The target is a 4'-phosphopantetheinyl transferase domain-containing protein from the Patescibacteria group, possibly just one domain of it.

Target sequence: MLGIDLVYLPEFEKKLKTFSLERIFLPHELSQNKSKESLVGIFAAKEAFFKAIGKKEDWLSVWIEKNKYGKPEIKTLLFDNKKIEVSISHAGEYVIAIVMIND

Starting nanobody, numbered sequentially along the chain: QVQLVESGGGSVQAGGSLRLSCAASGYTSSIHAMAWFRQAPGKGDERVAVIRIRSGSTNYADSVKGRFTISQDNAKNTVYLQMNSLKPEDTALYYCASLYYDSSFRPILNWGQGTQVTVSS

Modelled complex:
């Protein structure tokens, strides 16, 4: 399963005016990512994950952790025993995230 | 650390009801969410229901919407799954999970041992 999401930072900022951050991000995501640029990366990764599974789920059932080398990893309450890979890239005011899910 | 113990499983005829309990112990004040999963023989795991402890907000798998209800009793550190209108397809090992934060504020996903539910036609 594969998903991709492209996010325009000003559009993400508009969404923030209509949502509480706590509806999208877990406490550790908010405490570890203070900039809008880092938060938009997590948002794009969650969007790409939902595209990979083919349905929209609860934002807080999916979260990002960093391993000891700083590489992002996706965790989820939606299933167990699947391999989830993520990559996030920033350029100017754009963020792209790619998620791959394998058995 | 958080420890989870499920109870309330058993055998029931189709159309019947069961109520599962998941009792949490240990560092329970750090629990952010609890969920019920099920695993039927030869099938993958399915998240059945989730509840956020602070807000009480819930979410359900489509296969159980309208039949199952997740709830909490914070005084007992216990989460329940009320299962109504049971079908043979609901036969599975049911287990709870908790998302909690350890002393280093790392999210930990922890699992119980499970309780068997068998629904006969």
């Amino acid at each position: 399963m594969l998903g991709i999401d492209l996010v325009y930072l000003p559009e993400f900022e508009k969404k923030l005016k209509t949502f509480s951050l706590e509806r999208i991000f877990l406490p550790h995501e908010l405490s570890q990512n203070k900039s809008k640029e880092s938060l938009v990366g997590i948002f794009a990764a969650k969007e790409a994950f939902f595209k990979a599974i083919g349905k929209k789920e609860d934002w807080l059932s999916v979260w990002i952790e960093k391993n000891k080398y700083g590489k992002p990893e996706i965790k989820t309450l939606l299933f167990d025993n699947k391999k989830i890979e993520v990559s996030i890239s920033h350029a100017g005011e754009y963020v792209i995230a790619i998620v791959m899910i394998n058995d | 650390q958080v420890q989870l113990v499920e109870s309330g499983g058993g055998s029931v005829q189709a159309g019947g009801s069961l109520r599962l309990s998941c009792a949490a112990s240990g560092y329970t004040s750090s629990i952010h969410a609890m969920a019920w999963f099920r695993q039927a023989p030869g099938k993958g795991d399915e998240r059945v229901a989730v509840i956020r402890i602070r807000s009480g907000s819930t979410n359900y798998a489509d296969s159980v919407k309208g039949r199952f209800t997740i709830s909490q009793d914070n005084a007992k550190n216990t989460v329940y799954l009320q299962m109504n209108s049971l079908k043979p397809e609901d036969t599975a090992l049911y287990y709870c999970a908790s998302l909690y934060y350890d002393s280093s504020f790392r999210p930990i996903l922890n699992w119980g041992q499970g309780t068997q539910v068998t629904v006969s036609s």

All structures here come from a model, and all effects on binding are computed from them rather than measured.

Could you give your verdict on Y101F with L109G: a help, a hindrance, or neither? A large hindrance, by prediction, so the starting design remains the current lead. In the binder's CDR3, Tyr101 lies against the target's Pro27 and His28 and hydrogen-bonds to His28, while Leu109 rests on the target's Leu77. Phenylalanine lacks tyrosine's hydroxyl and glycine has no side chain. The variant cannot be placed reliably on the target, and either loss could be responsible.

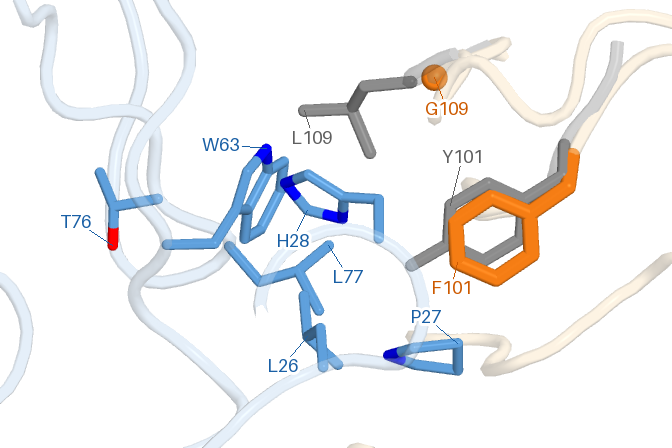
L109G and Y101F on the earlier pose near target Pro27, His28 and Leu77, with old side chains gray, new ones orange and target residues blue. These views use one predicted model apiece and draw its polar contacts as dashes; the description keeps to bonds found in a majority of the models.

With Y101F and L109F, does the binder become less sticky toward the target? Yes, it is predicted to be far less sticky, again with no dependable binding position. Position 109 stays hydrophobic this time, which casts suspicion on the shared Y101F, although phenylalanine may also be too bulky beside the target's Leu77.

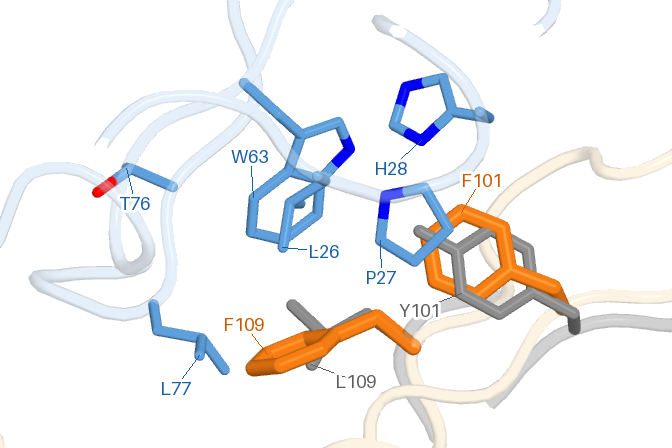
L109F and Y101F on the earlier pose near target Pro27, His28 and Leu77.

Does the variant with H32Y and S57Y retain less affinity than the current lead? No, it is predicted to hold more, and both substitutions carry forward. In CDR1, Tyr32 touches the target's Leu26 and Pro27 as histidine did, and its larger ring may cover this nonpolar patch better. In CDR2, Ser57 had no lasting contact, and Tyr57 only grazes the target's Asp58. Neither can take the credit alone.

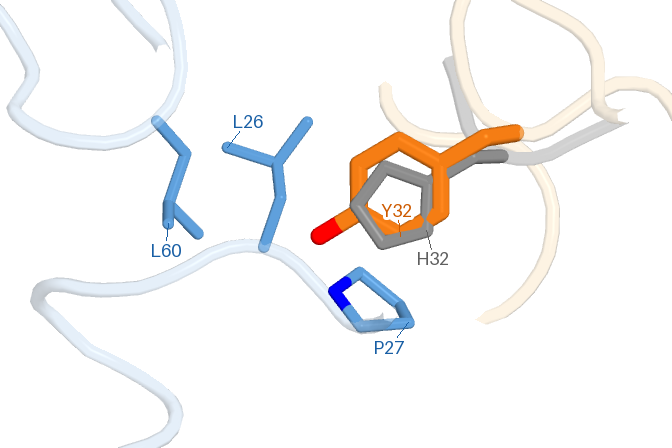
H32Y beside target Leu26, Pro27 and Leu60.

What would you expect Y57Q with L99R to do to the strength of binding? Probably weaken it greatly, so the current lead stays. The binder's Tyr57 had little contact to lose, but Leu99 in CDR3 sat against the target's Trp63. The model no longer settles on a pose, plausibly because a long, charged arginine fits poorly into that hydrophobic contact, though this round does not separate the substitutions.

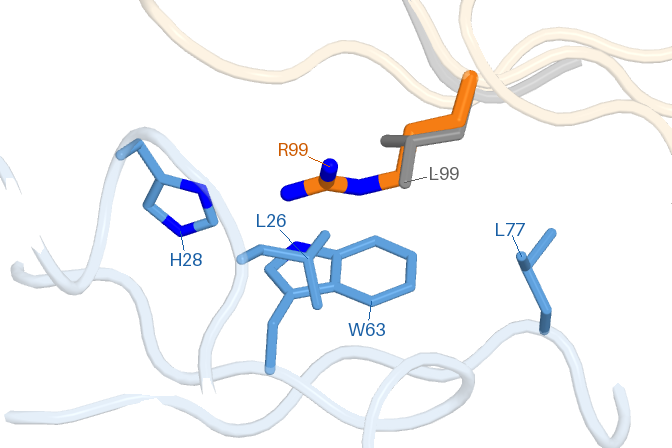
L99R on the earlier pose near target Leu26, His28, Trp63 and Leu77.

Does N59K with F105L help or harm binding? Neither, really, according to the model, and the pair is not kept. In CDR2, Asn59 brushed the target's Glu57 and Asp58, whereas Lys59 forms a salt bridge with Glu57. In CDR3, Phe105 covered the target's Pro27 and His28, while the smaller leucine reaches only His28. A gain and a loss may cancel, or both may matter little.

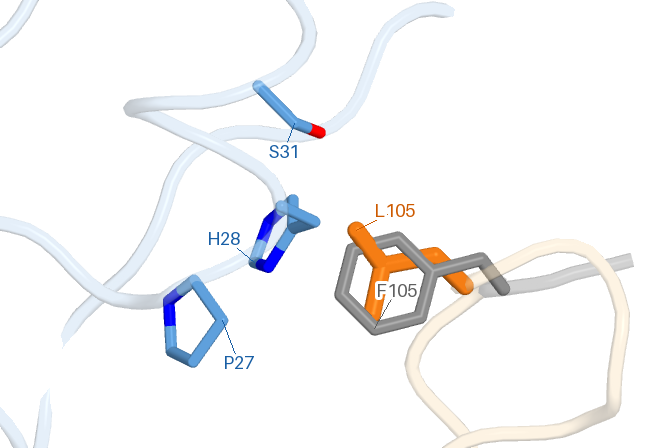
F105L beside target Pro27, His28 and Ser31.

Is the variant with R52I and Y57S a stronger binder than the current lead? No, it is predicted to be weaker and is set aside. Arg52 in CDR2 formed a salt bridge with the target's Asp58 and leaned on its Leu60. Short, nonpolar isoleucine keeps neither contact, and Ser57 gives up the light touch on Asp58. The binder's Leu99 picks up the target's Leu26, apparently too little to compensate.

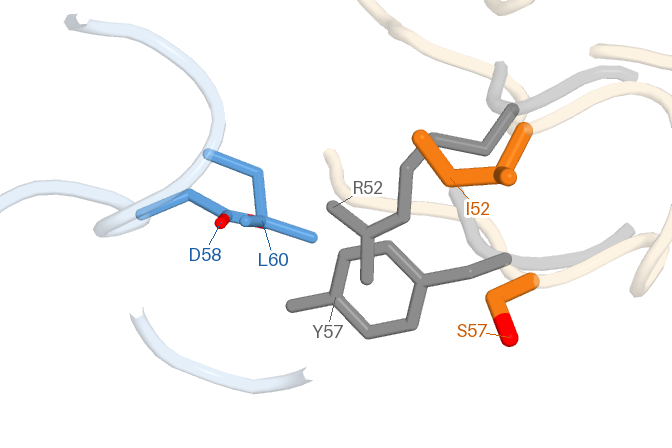
R52I and Y57S near target Asp58 and Leu60.

How would you judge S55R: a help, a hindrance, or neither? A predicted hindrance, so serine stays. Ser55 in CDR2 had no regular partner, and arginine just reaches the target's Glu22. The opposite charges form no salt bridge, and this faint contact does not explain the decline.

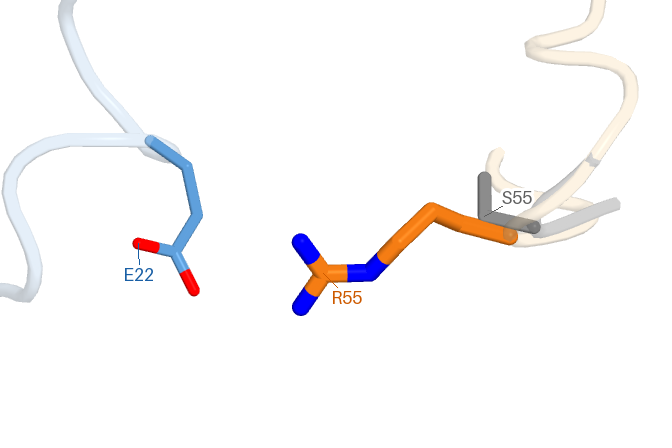
S55R beside target Glu22.

Does Y32R make the binder less sticky? Yes, far less in the prediction, and it is dropped. The binder's Tyr32 lay over the target's Leu26 and Pro27, and with arginine no trustworthy pose emerges. A flexible, charged side chain is probably a poor replacement for a ring on this nonpolar surface.

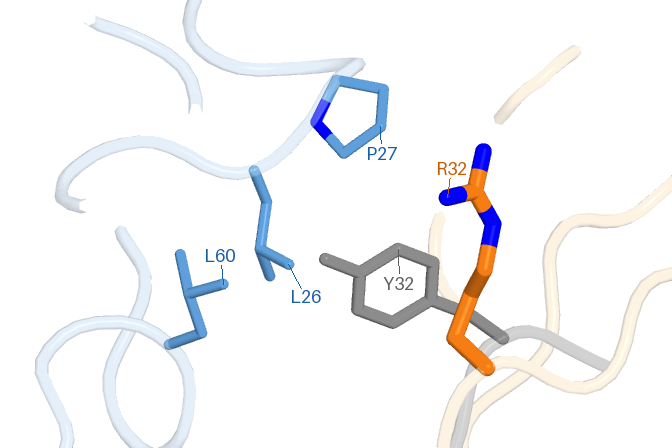
Y32R near target Leu26, Pro27 and Leu60.

Does the variant with F105N and P107N retain less affinity than the current lead? Yes, much less is predicted, and its position on the target becomes uncertain. In CDR3, Phe105 covered the target's Pro27 and His28, and Pro107 nestled against its His28, Trp63 and Glu65. Two polar asparagines remove nonpolar surface, and losing proline may also loosen the loop. Neither is kept.

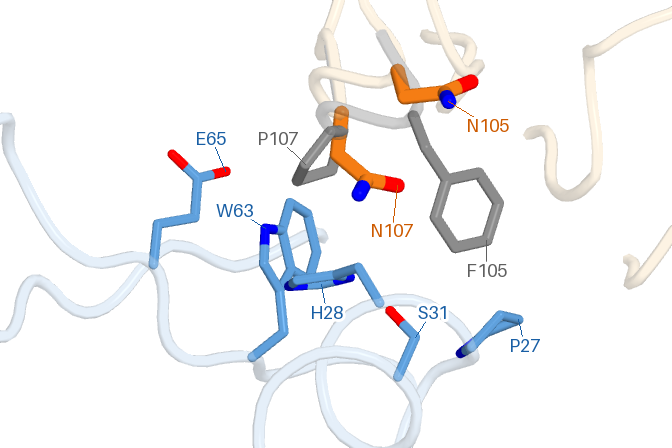
F105N and P107N on the earlier pose near target Pro27, His28, Trp63 and Glu65.

What would you expect A35L to do to binding, if anything? Probably weaken it severely, so alanine stays. Ala35 in CDR1 only skims the target's Leu77, which might suggest a gap to fill. Yet the leucine variant finds no convincing fit, perhaps because the larger side chain crowds the interface or the nanobody's own structure.

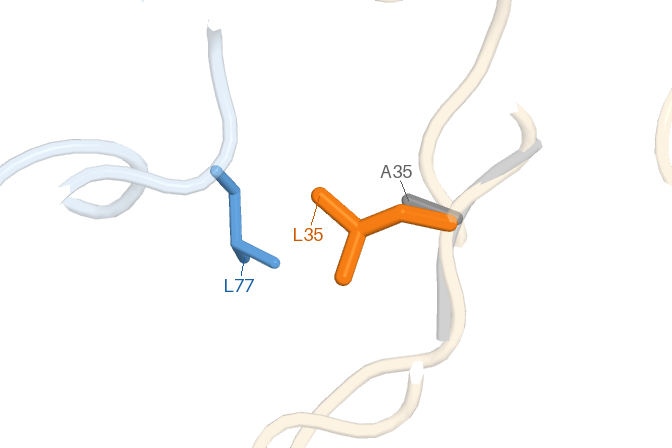
A35L on the earlier pose beside target Leu77.

Tell me plainly: does R52Y with F105L help or harm? It helps in the model, and this variant becomes the current lead. The binder's Tyr52 gives up arginine's salt bridge with the target's Asp58, but keeps the contact with Leu60 and hydrogen-bonds to Ser61, including its backbone. The binder's framework Arg47 takes over the bridge to Asp58 and bonds to the backbone of the target's Leu77, while the binder's Asn59 also bonds to Asp58. Leu105 again touches only the target's His28. This richer polar network suggests that Tyr52 drives the gain, but it is not tested alone.

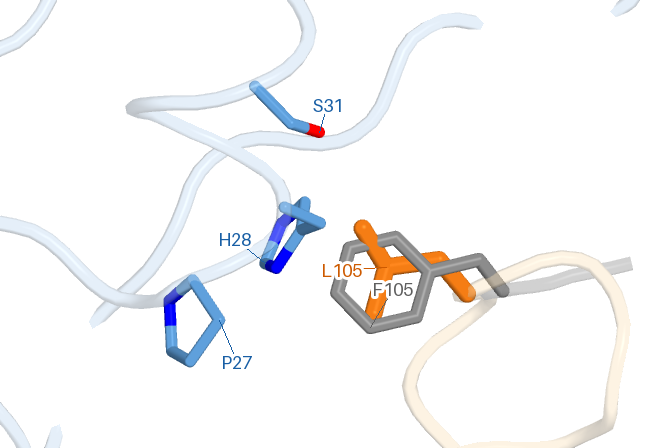
F105L beside target Pro27, His28 and Ser31.

With S55R made on this new background, is the variant a stronger binder than the current lead? Yes, it is predicted to be stronger, and Arg55 carries forward. Serine had no steady partner, and arginine sits near the target's Arg23, a like charge that hardly explains the gain.

The benefit may lie elsewhere. The binder's Arg47 and Asp62 gain salt bridges with the target's Glu57 and Lys55, respectively, and Tyr52 settles against the target's Asp58. In exchange, Arg47 and Tyr52 each lose a hydrogen bond to the target's Ser61, and Arg47 loses its bond to the Leu77 backbone. The same substitution hurt earlier, so its effect depends on the rest of the binder.

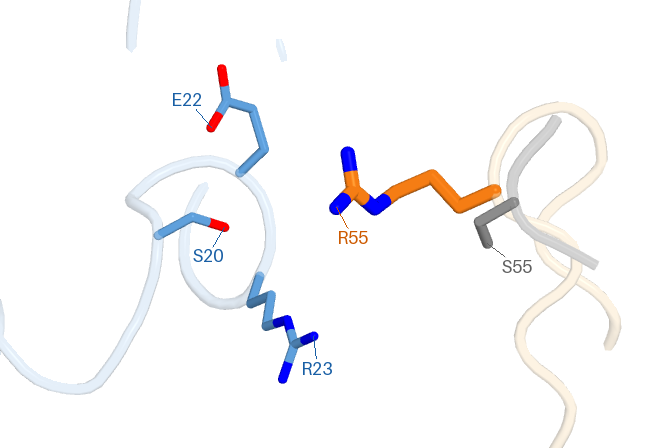
S55R near target Ser20, Glu22 and Arg23.

What is your verdict on R55F with Y101T? A large predicted hindrance, and the current lead stands. Phenylalanine removes the positive charge near the target's Arg23, while threonine removes the ring that lay against its Pro27 and His28. No reliable pose remains. Losing the ring seems the likelier cause, though this pair cannot prove it.

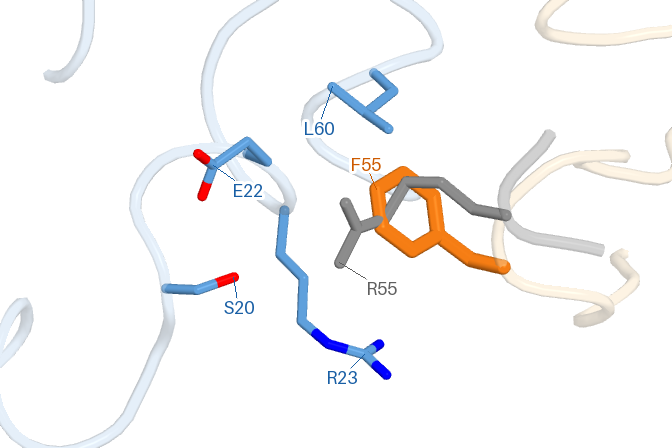
R55F near target Ser20, Glu22, Arg23 and Leu60.

With Y32L and Y52T, does the binder become less sticky? Yes, the model finds it less sticky, so both tyrosines stay. Tyr32 spanned the target's Leu26, Pro27 and Leu60, but leucine reaches only Leu60. Thr52 keeps a hydrogen bond to the target's Asp58 and touches its Ser61 and Leu78, but loses Leu60 and the Ser61 backbone bond.

The binder also shifts. Its Ala33 meets the target's Leu77, while its framework Phe37 loses Leu77 and Leu78. Its Arg47 trades the Glu57 salt bridge for bonds to the target's backbone at Leu77 and Phe79. The two rings may together help hold the more favorable orientation.

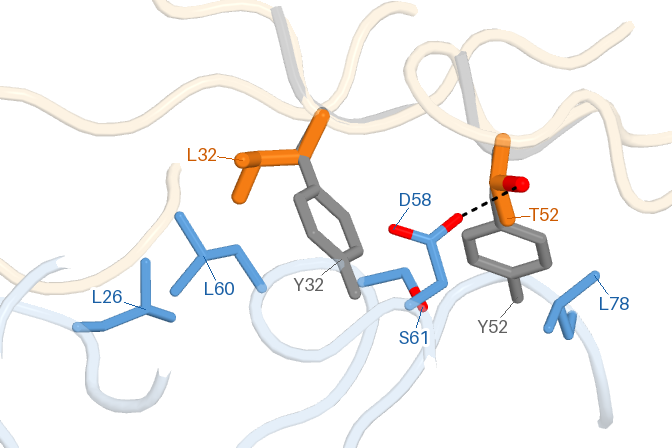
Y32L and Y52T near target Leu26, Asp58, Leu60, Ser61 and Leu78, with the old binder laid onto the new pose.

Does the variant with N59R and D102G retain less affinity than the current lead? No, its predicted affinity is about the same, and it is not adopted. Arg59 rests against the target's Asp58 in place of asparagine's hydrogen bond, without forming a salt bridge. Position 102 in CDR3 has no consistent contact as either residue, and the binder's Leu99 gains the target's Leu26. Both substituted positions appear fairly tolerant.

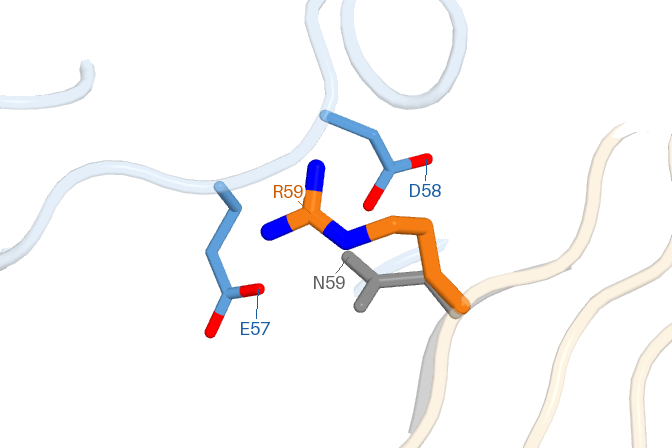
N59R beside target Glu57 and Asp58.

What would you expect Y101T alone to do to binding? Probably weaken it greatly, so it is discarded. The binder's Tyr101 both covered the target's Pro27 and His28 and hydrogen-bonded to His28, and without it the model cannot place the binder with confidence. Threonine has a hydroxyl but is much shorter. Together with the phenylalanine variants, this suggests that the site wants both a ring and a polar tip.

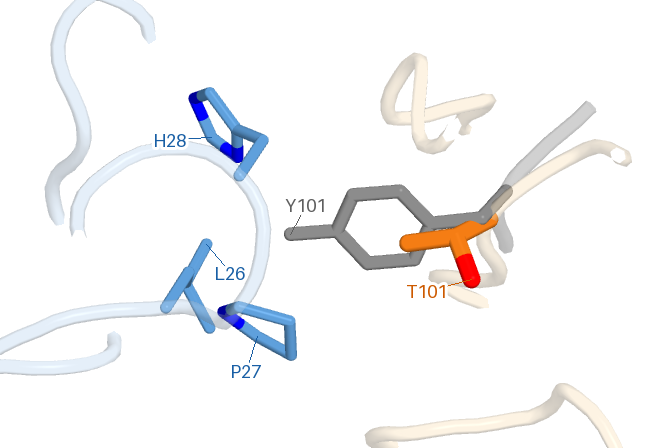
Y101T near target Leu26, Pro27 and His28.

Does P107E help or harm binding? It harms it greatly in the prediction, leaving the current lead unchanged. The binder's Pro107 sat against the target's His28 and Glu65, and the glutamate variant has no well-defined pose. Repulsion from Glu65 may contribute, as may the loss of proline's rigidity, which the earlier asparagine variant also lacked.

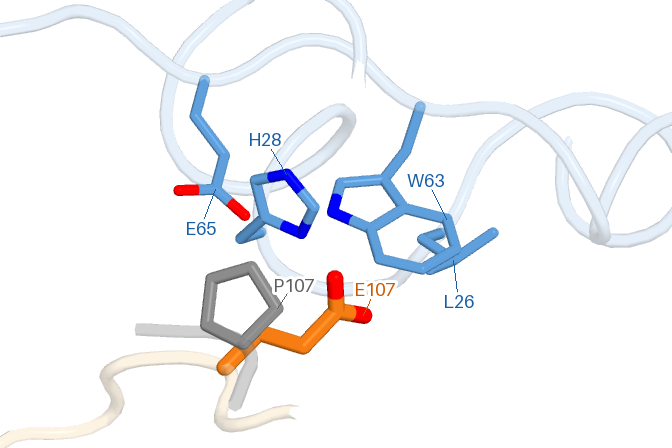
P107E on the earlier pose near target Leu26, His28, Trp63 and Glu65.

The best design overall carries H32Y, R52Y, S55R, S57Y and F105L. It is predicted to bind far better than the starting nanobody, with a confidently modelled interface.

Final sequence: QVQLVESGGGSVQAGGSLRLSCAASGYTSSIYAMAWFRQAPGKGDERVAVIYIRRGYTNYADSVKGRFTISQDNAKNTVYLQMNSLKPEDTALYYCASLYYDSSLRPILNWGQGTQVTVSS

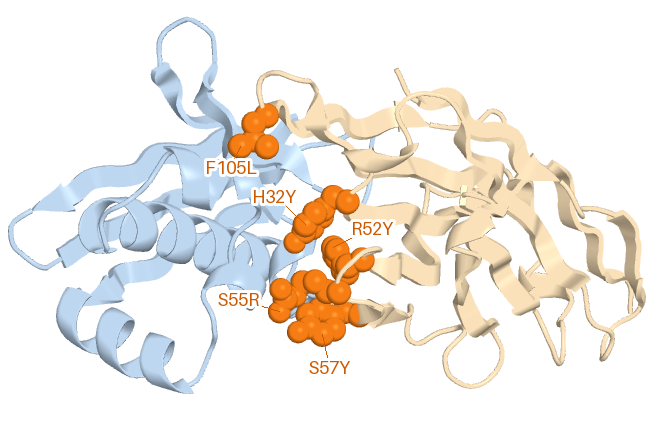
The final complex, with the target pale blue, the binder pale orange and the side chains that differ from the start as orange spheres.

For this target, the predictions favor close, largely nonpolar cover of the patch formed by its Leu26, Pro27, His28 and Trp63. The binder supplies this through tyrosines at 32 and 101, leucine at 99, leucine or phenylalanine at 105, and proline at 107. Tyr101 also provides a hydrogen bond to the target's His28.

At the target's acidic Glu57 and Asp58, the predictions favor charged and hydrogen-bonding partners: the binder's Arg47, Asn59 and Tyr52, whose ring also reaches the target's Leu60. The binder's Phe37 and small Ala35 meet the target's hydrophobic loop around Leu77. Arg55 is favored only in the design that already has Tyr52 and Leu105.

The predictions argue against replacing Tyr101 or Pro107, enlarging Ala35, putting charge on the nonpolar patch, or shrinking the tyrosines at 32 and 52 together. Extra positive charge at 59 brings no evident gain in the pairs tried, even when it forms a salt bridge.